Nanobody substitutions against an Agrobacterium azoreductase

The target is FMN-dependent NADH-azoreductase from Agrobacterium: MKVFHVNASPRGTISTSLETAEHFLAQLGTAKPIQIDRLNLFSGELPEFGETAAAAKMALFSGAEMSVPQAKAWADVRSVYERLEAADLLVISTPLWNNGTPYALKQFIDIVTQPGWSFGFNPSTGYAPLLTGRKAVLIQASGVYYENIQSGFGSDFNMPYLMDWLDFIGIELAGRIDFSPTVLNMDVNTTKAETLAKAEALALAVAHNGERAHEVTG

The starting binder is a nanobody, numbered sequentially rather than by an antibody scheme: QVQLQESGGGLVQPGGSLRLSCTASESIYLFRSMGWYRQISGKERELVARINLYTSKIDYSDSVKGRFTITRDNTKNTVYLQMNSLKRGDTAVYYCNARKSRFDPGNDIWGQGTQVTVSS

Folding the sequences together gives this model.
Amino acid sequence: MKVFHVNASPRGTISTSLETAEHFLAQLGTAKPIQIDRLNLFSGELPEFGETAAAAKMALFSGAEMSVPQAKAWADVRSVYERLEAADLLVISTPLWNNGTPYALKQFIDIVTQPGWSFGFNPSTGYAPLLTGRKAVLIQASGVYYENIQSGFGSDFNMPYLMDWLDFIGIELAGRIDFSPTVLNMDVNTTKAETLAKAEALALAVAHNGERAHEVTG
Amino acid sequence: QVQLQESGGGLVQPGGSLRLSCTASESIYLFRSMGWYRQISGKERELVARINLYTSKIDYSDSVKGRFTITRDNTKNTVYLQMNSLKRGDTAVYYCNARKSRFDPGNDIWGQGTQVTVSS
Repeated sequence: MKVFHVNASPRGTISTSLETAEHFLAQLGTAKPIQIDRLNLFSGELPEFGETAAAAKMALFSGAEMSVPQAKAWADVRSVYERLEAADLLVISTPLWNNGTPYALKQFIDIVTQPGWSFGFNPSTGYAPLLTGRKAVLIQASGVYYENIQSGFGSDFNMPYLMDWLDFIGIELAGRIDFSPTVLNMDVNTTKAETLAKAEALALAVAHNGERAHEVTG
Repeated sequence: QVQLQESGGGLVQPGGSLRLSCTASESIYLFRSMGWYRQISGKERELVARINLYTSKIDYSDSVKGRFTITRDNTKNTVYLQMNSLKRGDTAVYYCNARKSRFDPGNDIWGQGTQVTVSS
């Protein structure tokens, strides 16, 4: 099983979303052979999608030739997508920042979400997904916010957005894990133990379902 | 295999109320939407109410707006349909539906159906 782990937390070893993802991956690797391709979105490895990459995209759609810098910028964008395309399982570990998606995770999404790569479009029938047959696990940590918290203590627009994006590109959600709250929580060790137990159970479920997906013979 | 278990159907007089329940055999966080359809005898199955489980947006058919309310309880993996001010025209088999993707409606998950009869 090829796993692409996208880490959107800048906190390194003290990140609760990253710790939960590492626990999930360790348990998954115990249950079946896995190869992990790791992308840390705050390590500086993510190419910019700026003026040169945008111009390369426009040249491609208009049938014009790319300049040498444009071709290089587009190849860098393509190489990130190819890591997603090669994966059987996408694992995203992310904080909940400002009720939404961290900017580096949105940059990753914009890089890999390209027409003809991750989605198609037909003027008569609309959009179609191109990454069907893959699965994803979403892992989020939030400081204050948790499901059914009083109004005035925040909202979660990150997980709904990520789930909608996965559906748009055809990647099936296999599970979601929320580590919350991490701030002002007198029972945080209990919250962590429960979250890690959910990660273990999900890893076993993903390991068994992956076996069924590979049994189709033509 | 995911299963949907419906309950709460029955016989009720016009103006009465019923509450339908639909419990999924796995976490409803895995579904994009859940909802209720009905089949009135001699007609095709029609939407009654749907909730988008990502955004909480709710869609009602015009015939039930203001009378029916769809709600969810994620901890019980359950979606409810509160049916108030029932009319004889609401007599139908009510089916729970779950959808994982906007692009694959042929793979919807259906319950077995529960009969609602509005009669004096």

All structures and outcomes here come from comparing computer predictions, not from measurement.

1. What does Y54K do to the strength of the complex? Prediction: It weakens it greatly. In the starting design, the first incumbent, Tyr54 of CDR2 rests against target Met163 and Asp164. With lysine the binder has no reliable placement, which suggests that a positive charge near the aspartate cannot replace the ring's packing.

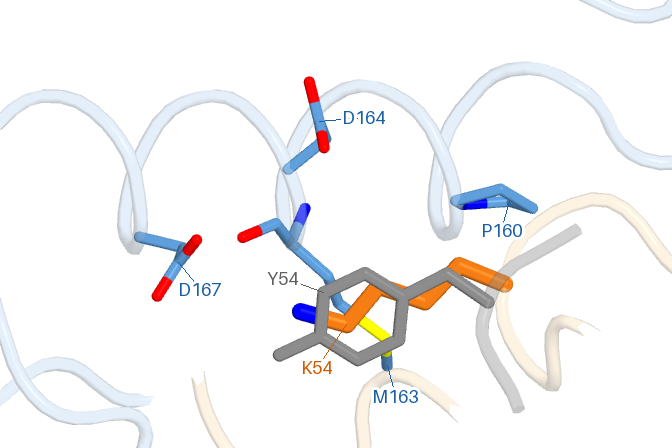
Y54K beside target Pro160, Met163, Asp164 and Asp167, with the old side chain gray, the new one orange and target residues blue. Here and below, any dashes link polar atoms that lie close in one sampled model; the text counts only contacts that most of the models share.

2. Is the S101N mutant better, worse or the same as the incumbent at binding? Prediction: Far worse. Ser101 of CDR3 hydrogen-bonds to target Asp167. Asparagine can form such bonds too, yet the mutant cannot be docked with confidence, perhaps because the larger side chain does not fit.

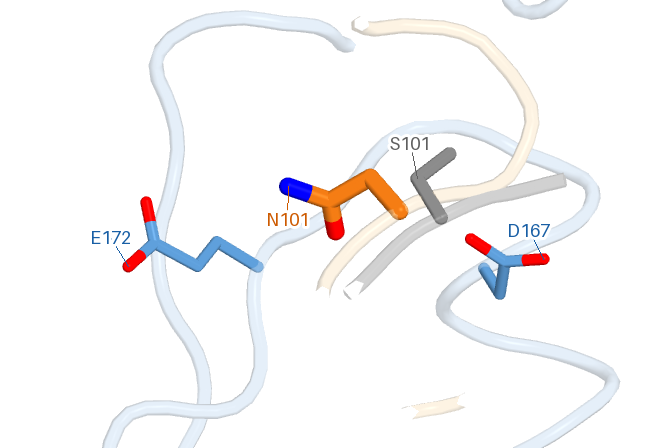
S101N with target Asp167 and Glu172.

3. Does R102T make the binder less effective? Prediction: Yes, less effective. Arg102 of CDR3 forms salt bridges with target Asp164 and Asp167, makes backbone-involving hydrogen bonds with both, and lies against target Phe168. Threonine lacks its reach and charge, which may be why the binding mode becomes uncertain.

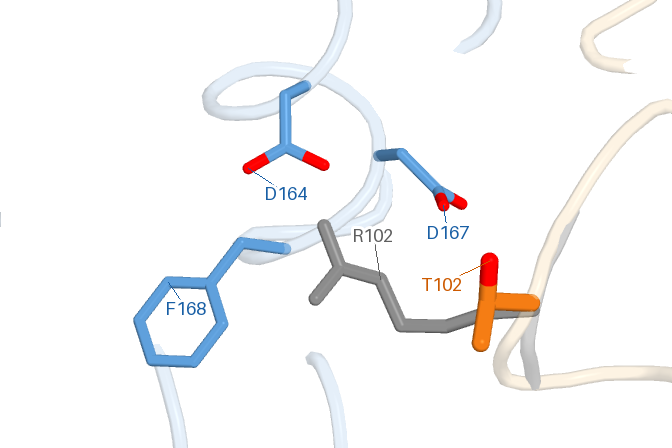
R102T with target Asp164, Asp167 and Phe168.

4. If R102Y is the only difference from the incumbent, does binding stay the same? Prediction: No, it decreases sharply. Again no dependable pose emerges. Tyrosine offers bulk but no salt bridges, so the target's acidic pair appears to favor a long, positive side chain here.

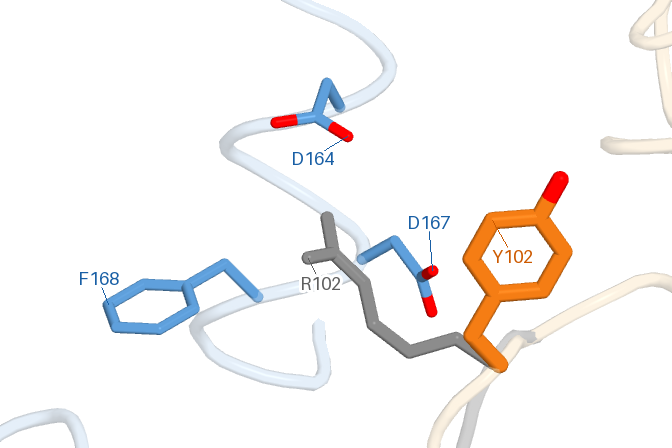
R102Y with target Asp164, Asp167 and Phe168.

5. Is the effect of T55W+F103Y on affinity positive, negative or null? Prediction: Positive, and this mutant becomes the incumbent. Thr55 of CDR2 has no lasting target contact, whereas tryptophan covers a largely nonpolar helical patch of target Phe157, Pro160 and Tyr161. In CDR3, Tyr103 keeps phenylalanine's contacts with target Tyr127, Pro129, Asp167 and Phe168. Binder Arg102 loses its salt bridge to target Asp167 and its hydrogen bond to the Asp164 backbone. The substitutions arrive together, so neither can take the credit alone.

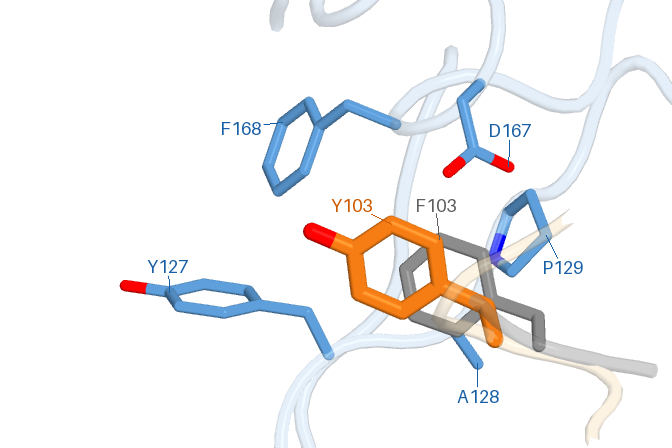
F103Y with target Tyr127, Ala128, Pro129, Asp167 and Phe168.

6. Which way does affinity move with W55Q+K100R? Prediction: Downward. Glutamine gives up the tryptophan's packing and only grazes target Asp164. In CDR3, Arg100 just brushes target Asp167 and Glu172, as the incumbent's lysine does. Binder Arg102 gains contacts, while binder Tyr103 loses target Tyr127 and Asp167. Either substitution could be responsible.

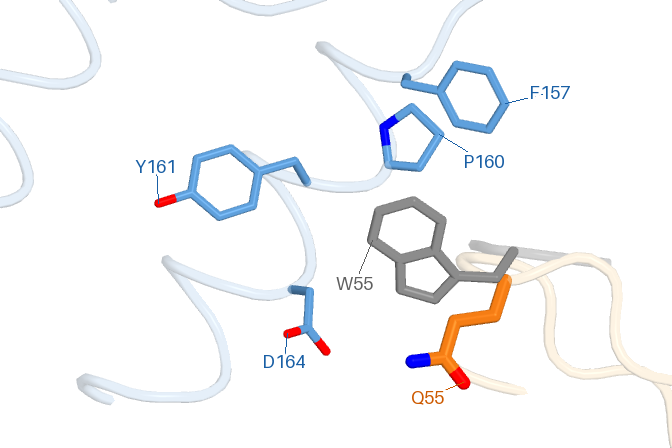
W55Q with target Phe157, Pro160, Tyr161 and Asp164.

7. What does R32D do to the strength of the complex? Prediction: It weakens it. Arg32 of CDR1 forms salt bridges with target Asp164 and Asp167, and aspartate instead puts a negative charge beside both. Repulsion probably outweighs the contacts gained elsewhere, including a hydrogen bond from binder Trp55 to target Asp164.

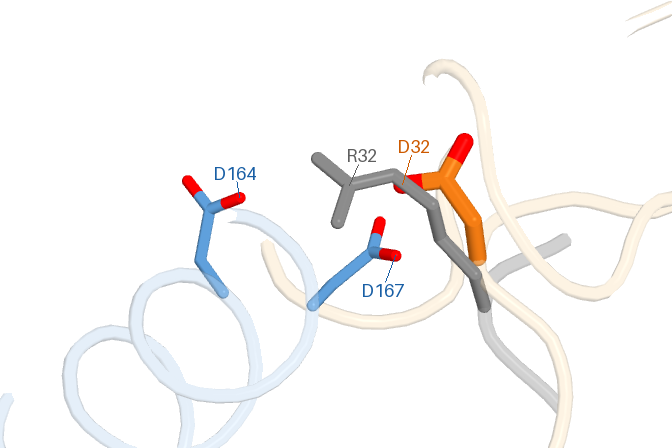
R32D with target Asp164 and Asp167.

8. Does the Y103I mutant bind better, worse or the same? Prediction: Far worse. Binder Tyr103 lies against target Tyr127, Pro129, Asp167 and Phe168, but isoleucine retains only Pro129. A branched side chain seems unable to span this ring-rich surface as a flat aromatic one does.

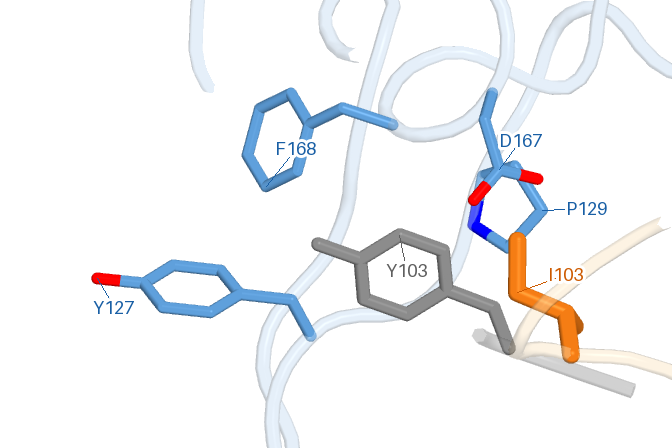
Y103I with target Tyr127, Pro129, Asp167 and Phe168.

9. Does Y54P make the binder less effective? Prediction: Yes, less effective. Proline keeps the contact with target Met163 but trades Asp164 for Pro160, while binder Arg102 recovers its salt bridge to target Asp167. The cost may come from losing the aromatic ring or from constraining the CDR2 backbone.

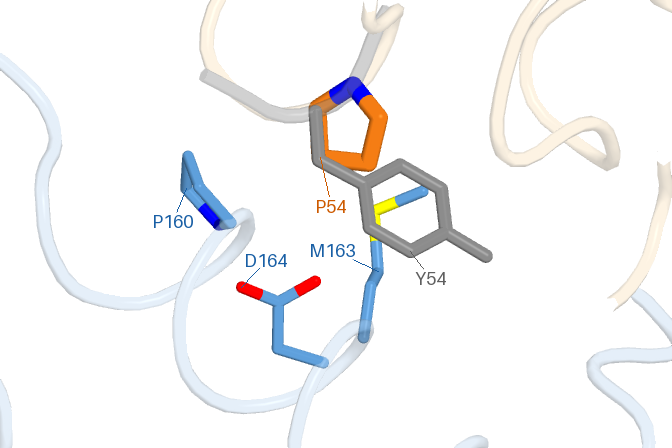
Y54P with target Pro160, Met163 and Asp164.

10. With W55E+S101Y as the only changes, does binding stay the same? Prediction: No, it decreases greatly. The mutant replaces both the tryptophan on the target's nonpolar patch and the serine bonded to target Asp167, and no trustworthy pose remains. Crowding at binder position 101 would agree with S101N, but the two effects cannot be separated.

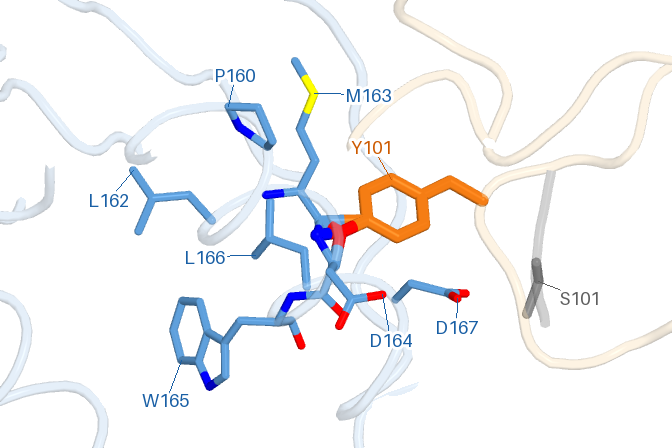
S101Y with target residues including Met163, Asp164 and Asp167.

11. Is the effect of W55D on affinity positive, negative or null? Prediction: About null, and the incumbent keeps Trp55. Packing against target Phe157, Pro160 and Tyr161 shrinks to a faint touch on Pro160. The contacts do not explain why this costs so little, and the result cautions against crediting tryptophan for the earlier gain.

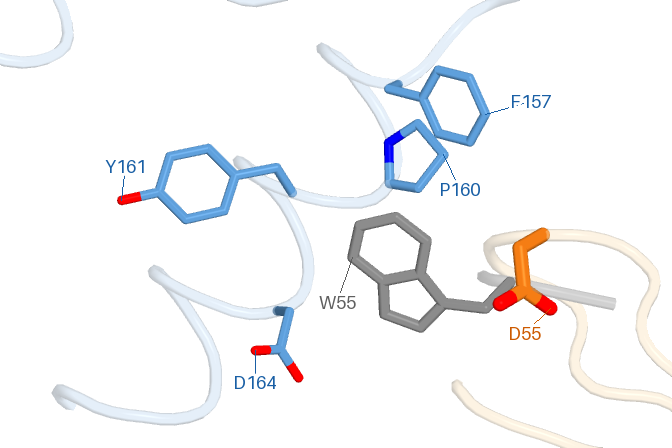
W55D with target Phe157, Pro160, Tyr161 and Asp164.

12. Which way does affinity move with K100T? Prediction: Downward. The incumbent's Lys100 only skims target Asp167 and Glu172, although it forms a salt bridge with Glu172 in the starting design. Threonine keeps just the light touch on Asp167. Even a loosely placed positive charge may help near these acids.

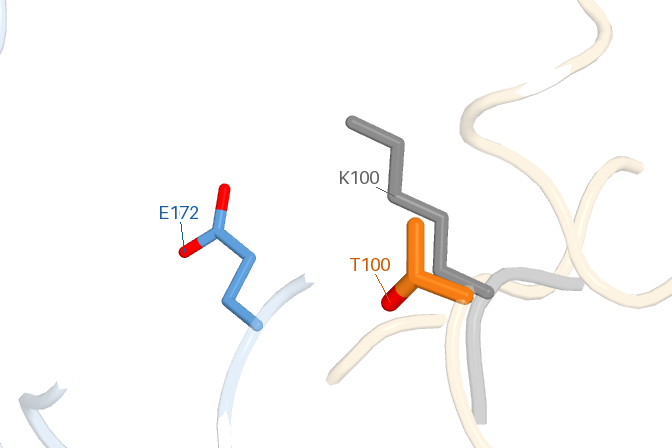
K100T with target Glu172.

13. What does Y103S do to the strength of the complex? Prediction: It weakens it. Serine loses the ring's packing and scarcely reaches target Pro129, though binder Arg102 gains contacts with target Asp167. This again suggests a need for an aromatic side chain. Why serine costs less than isoleucine is unclear, but those gains may soften the loss.

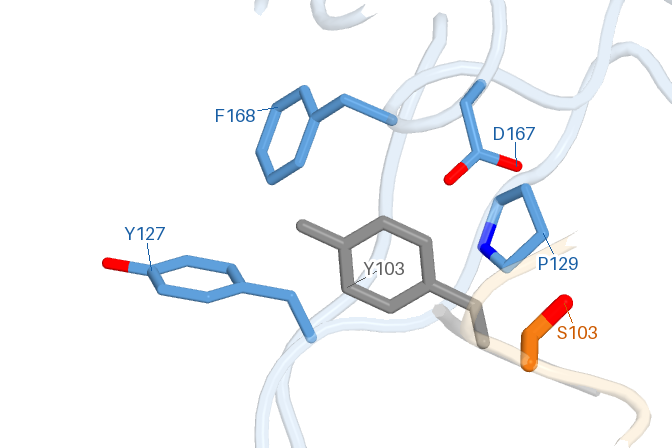
Y103S with target Tyr127, Pro129, Asp167 and Phe168.

14. Does the P105D mutant bind better, worse or the same? Prediction: Better, and it becomes the incumbent. Neither residue at this CDR3 position makes steady contact with the target. However, binder Arg102 regains its hydrogen bond to the target's Asp164 backbone, its salt bridge with Asp167 and its packing against Phe168, while binder Tyr103 leaves Asp167. The benefit is probably indirect, perhaps because the loop settles differently without proline.

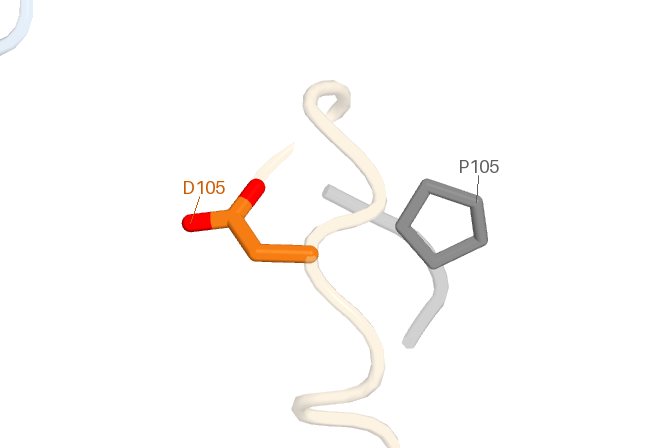
P105D, with the old binder laid onto the new pose and no target residue close enough to draw.

15. Does S101H make the binder less effective? Prediction: Yes, far less effective. Histidine keeps the hydrogen bond to target Asp167, and binder Trp55 adds one to target Asp164, so the contacts do not explain the drop. Together with the asparagine and tyrosine mutants, it suggests a size limit.

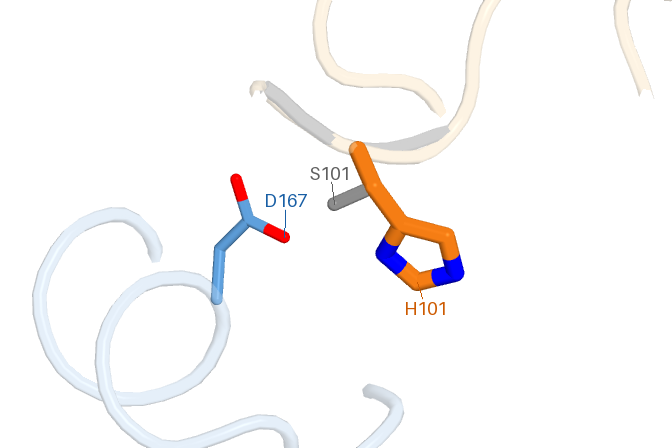
S101H with target Asp167.

16. If R32F is the only difference from the incumbent, does binding stay the same? Prediction: No, it increases, and this mutant becomes the incumbent. Phenylalanine gives up the salt bridges to target Asp164 and Asp167 and only grazes the latter. Meanwhile binder Tyr54 gains packing against Asp167, and binder Trp55 hydrogen-bonds to Asp164. Arg32 thus appears dispensable here, possibly because these neighbors and binder Arg102 satisfy the acidic pair.

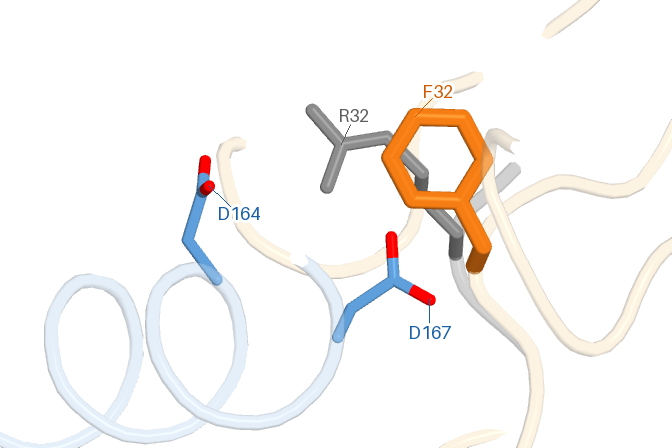
R32F with target Asp164 and Asp167.

17. Is the effect of R99K+G106A on affinity positive, negative or null? Prediction: Essentially null, so neither substitution is kept. Both are modest changes at CDR3 positions with no persistent target contact before or after.

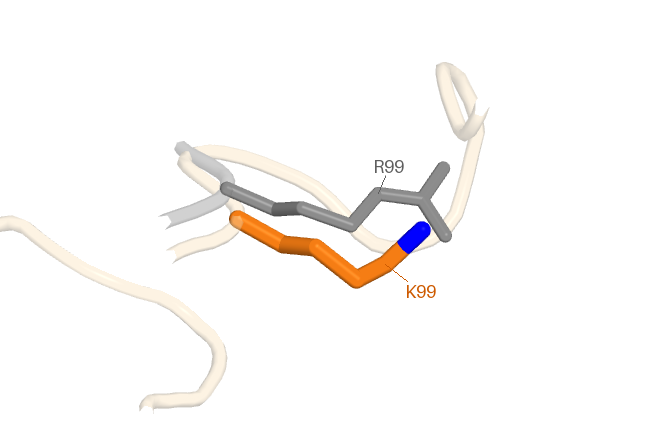
R99K, with no target residue close enough to draw.

18. Which way does affinity move with N107E? Prediction: It stays about where it is, and the incumbent stands. Neither residue at this CDR3 position engages the target steadily, so the added charge is probably too distant to matter.

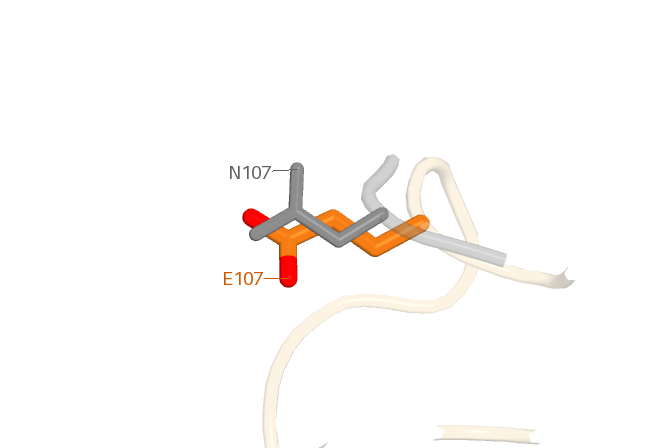
N107E, with no target residue close enough to draw.

The best design overall carries R32F+T55W+F103Y+P105D, has a confidently modelled interface and is predicted to bind far better than the start: QVQLQESGGGLVQPGGSLRLSCTASESIYLFFSMGWYRQISGKERELVARINLYWSKIDYSDSVKGRFTITRDNTKNTVYLQMNSLKRGDTAVYYCNARKSRYDDGNDIWGQGTQVTVSS

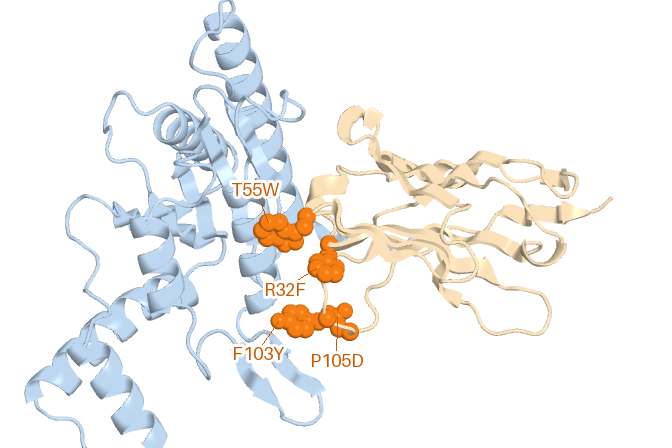
The final complex, with the target pale blue, the binder pale orange and side chains that differ from the start as orange spheres.

The predictions favor a binder centered on the target helix bearing Asp164, Asp167 and Phe168. In CDR3, that means a long, positive Arg102 for the aspartates, a small Ser101 bonded to Asp167, Lys100 near target Glu172, and an aromatic residue at 103 against target Pro129 and Phe168. In CDR2 they favor the ring of Tyr54 against target Met163 and Asp164, while position 55 tolerates either tryptophan or aspartate. Binder Phe32 and Asp105 seem to help indirectly. Binder Tyr29, Leu30 and Asn74 also contact the target, but their preferences are untested.

The predictions disfavor a negative charge at binder position 32, larger side chains at 101, loss of the positive charge at 100 or 102, and loss of the aromatic ring at 54 or 103.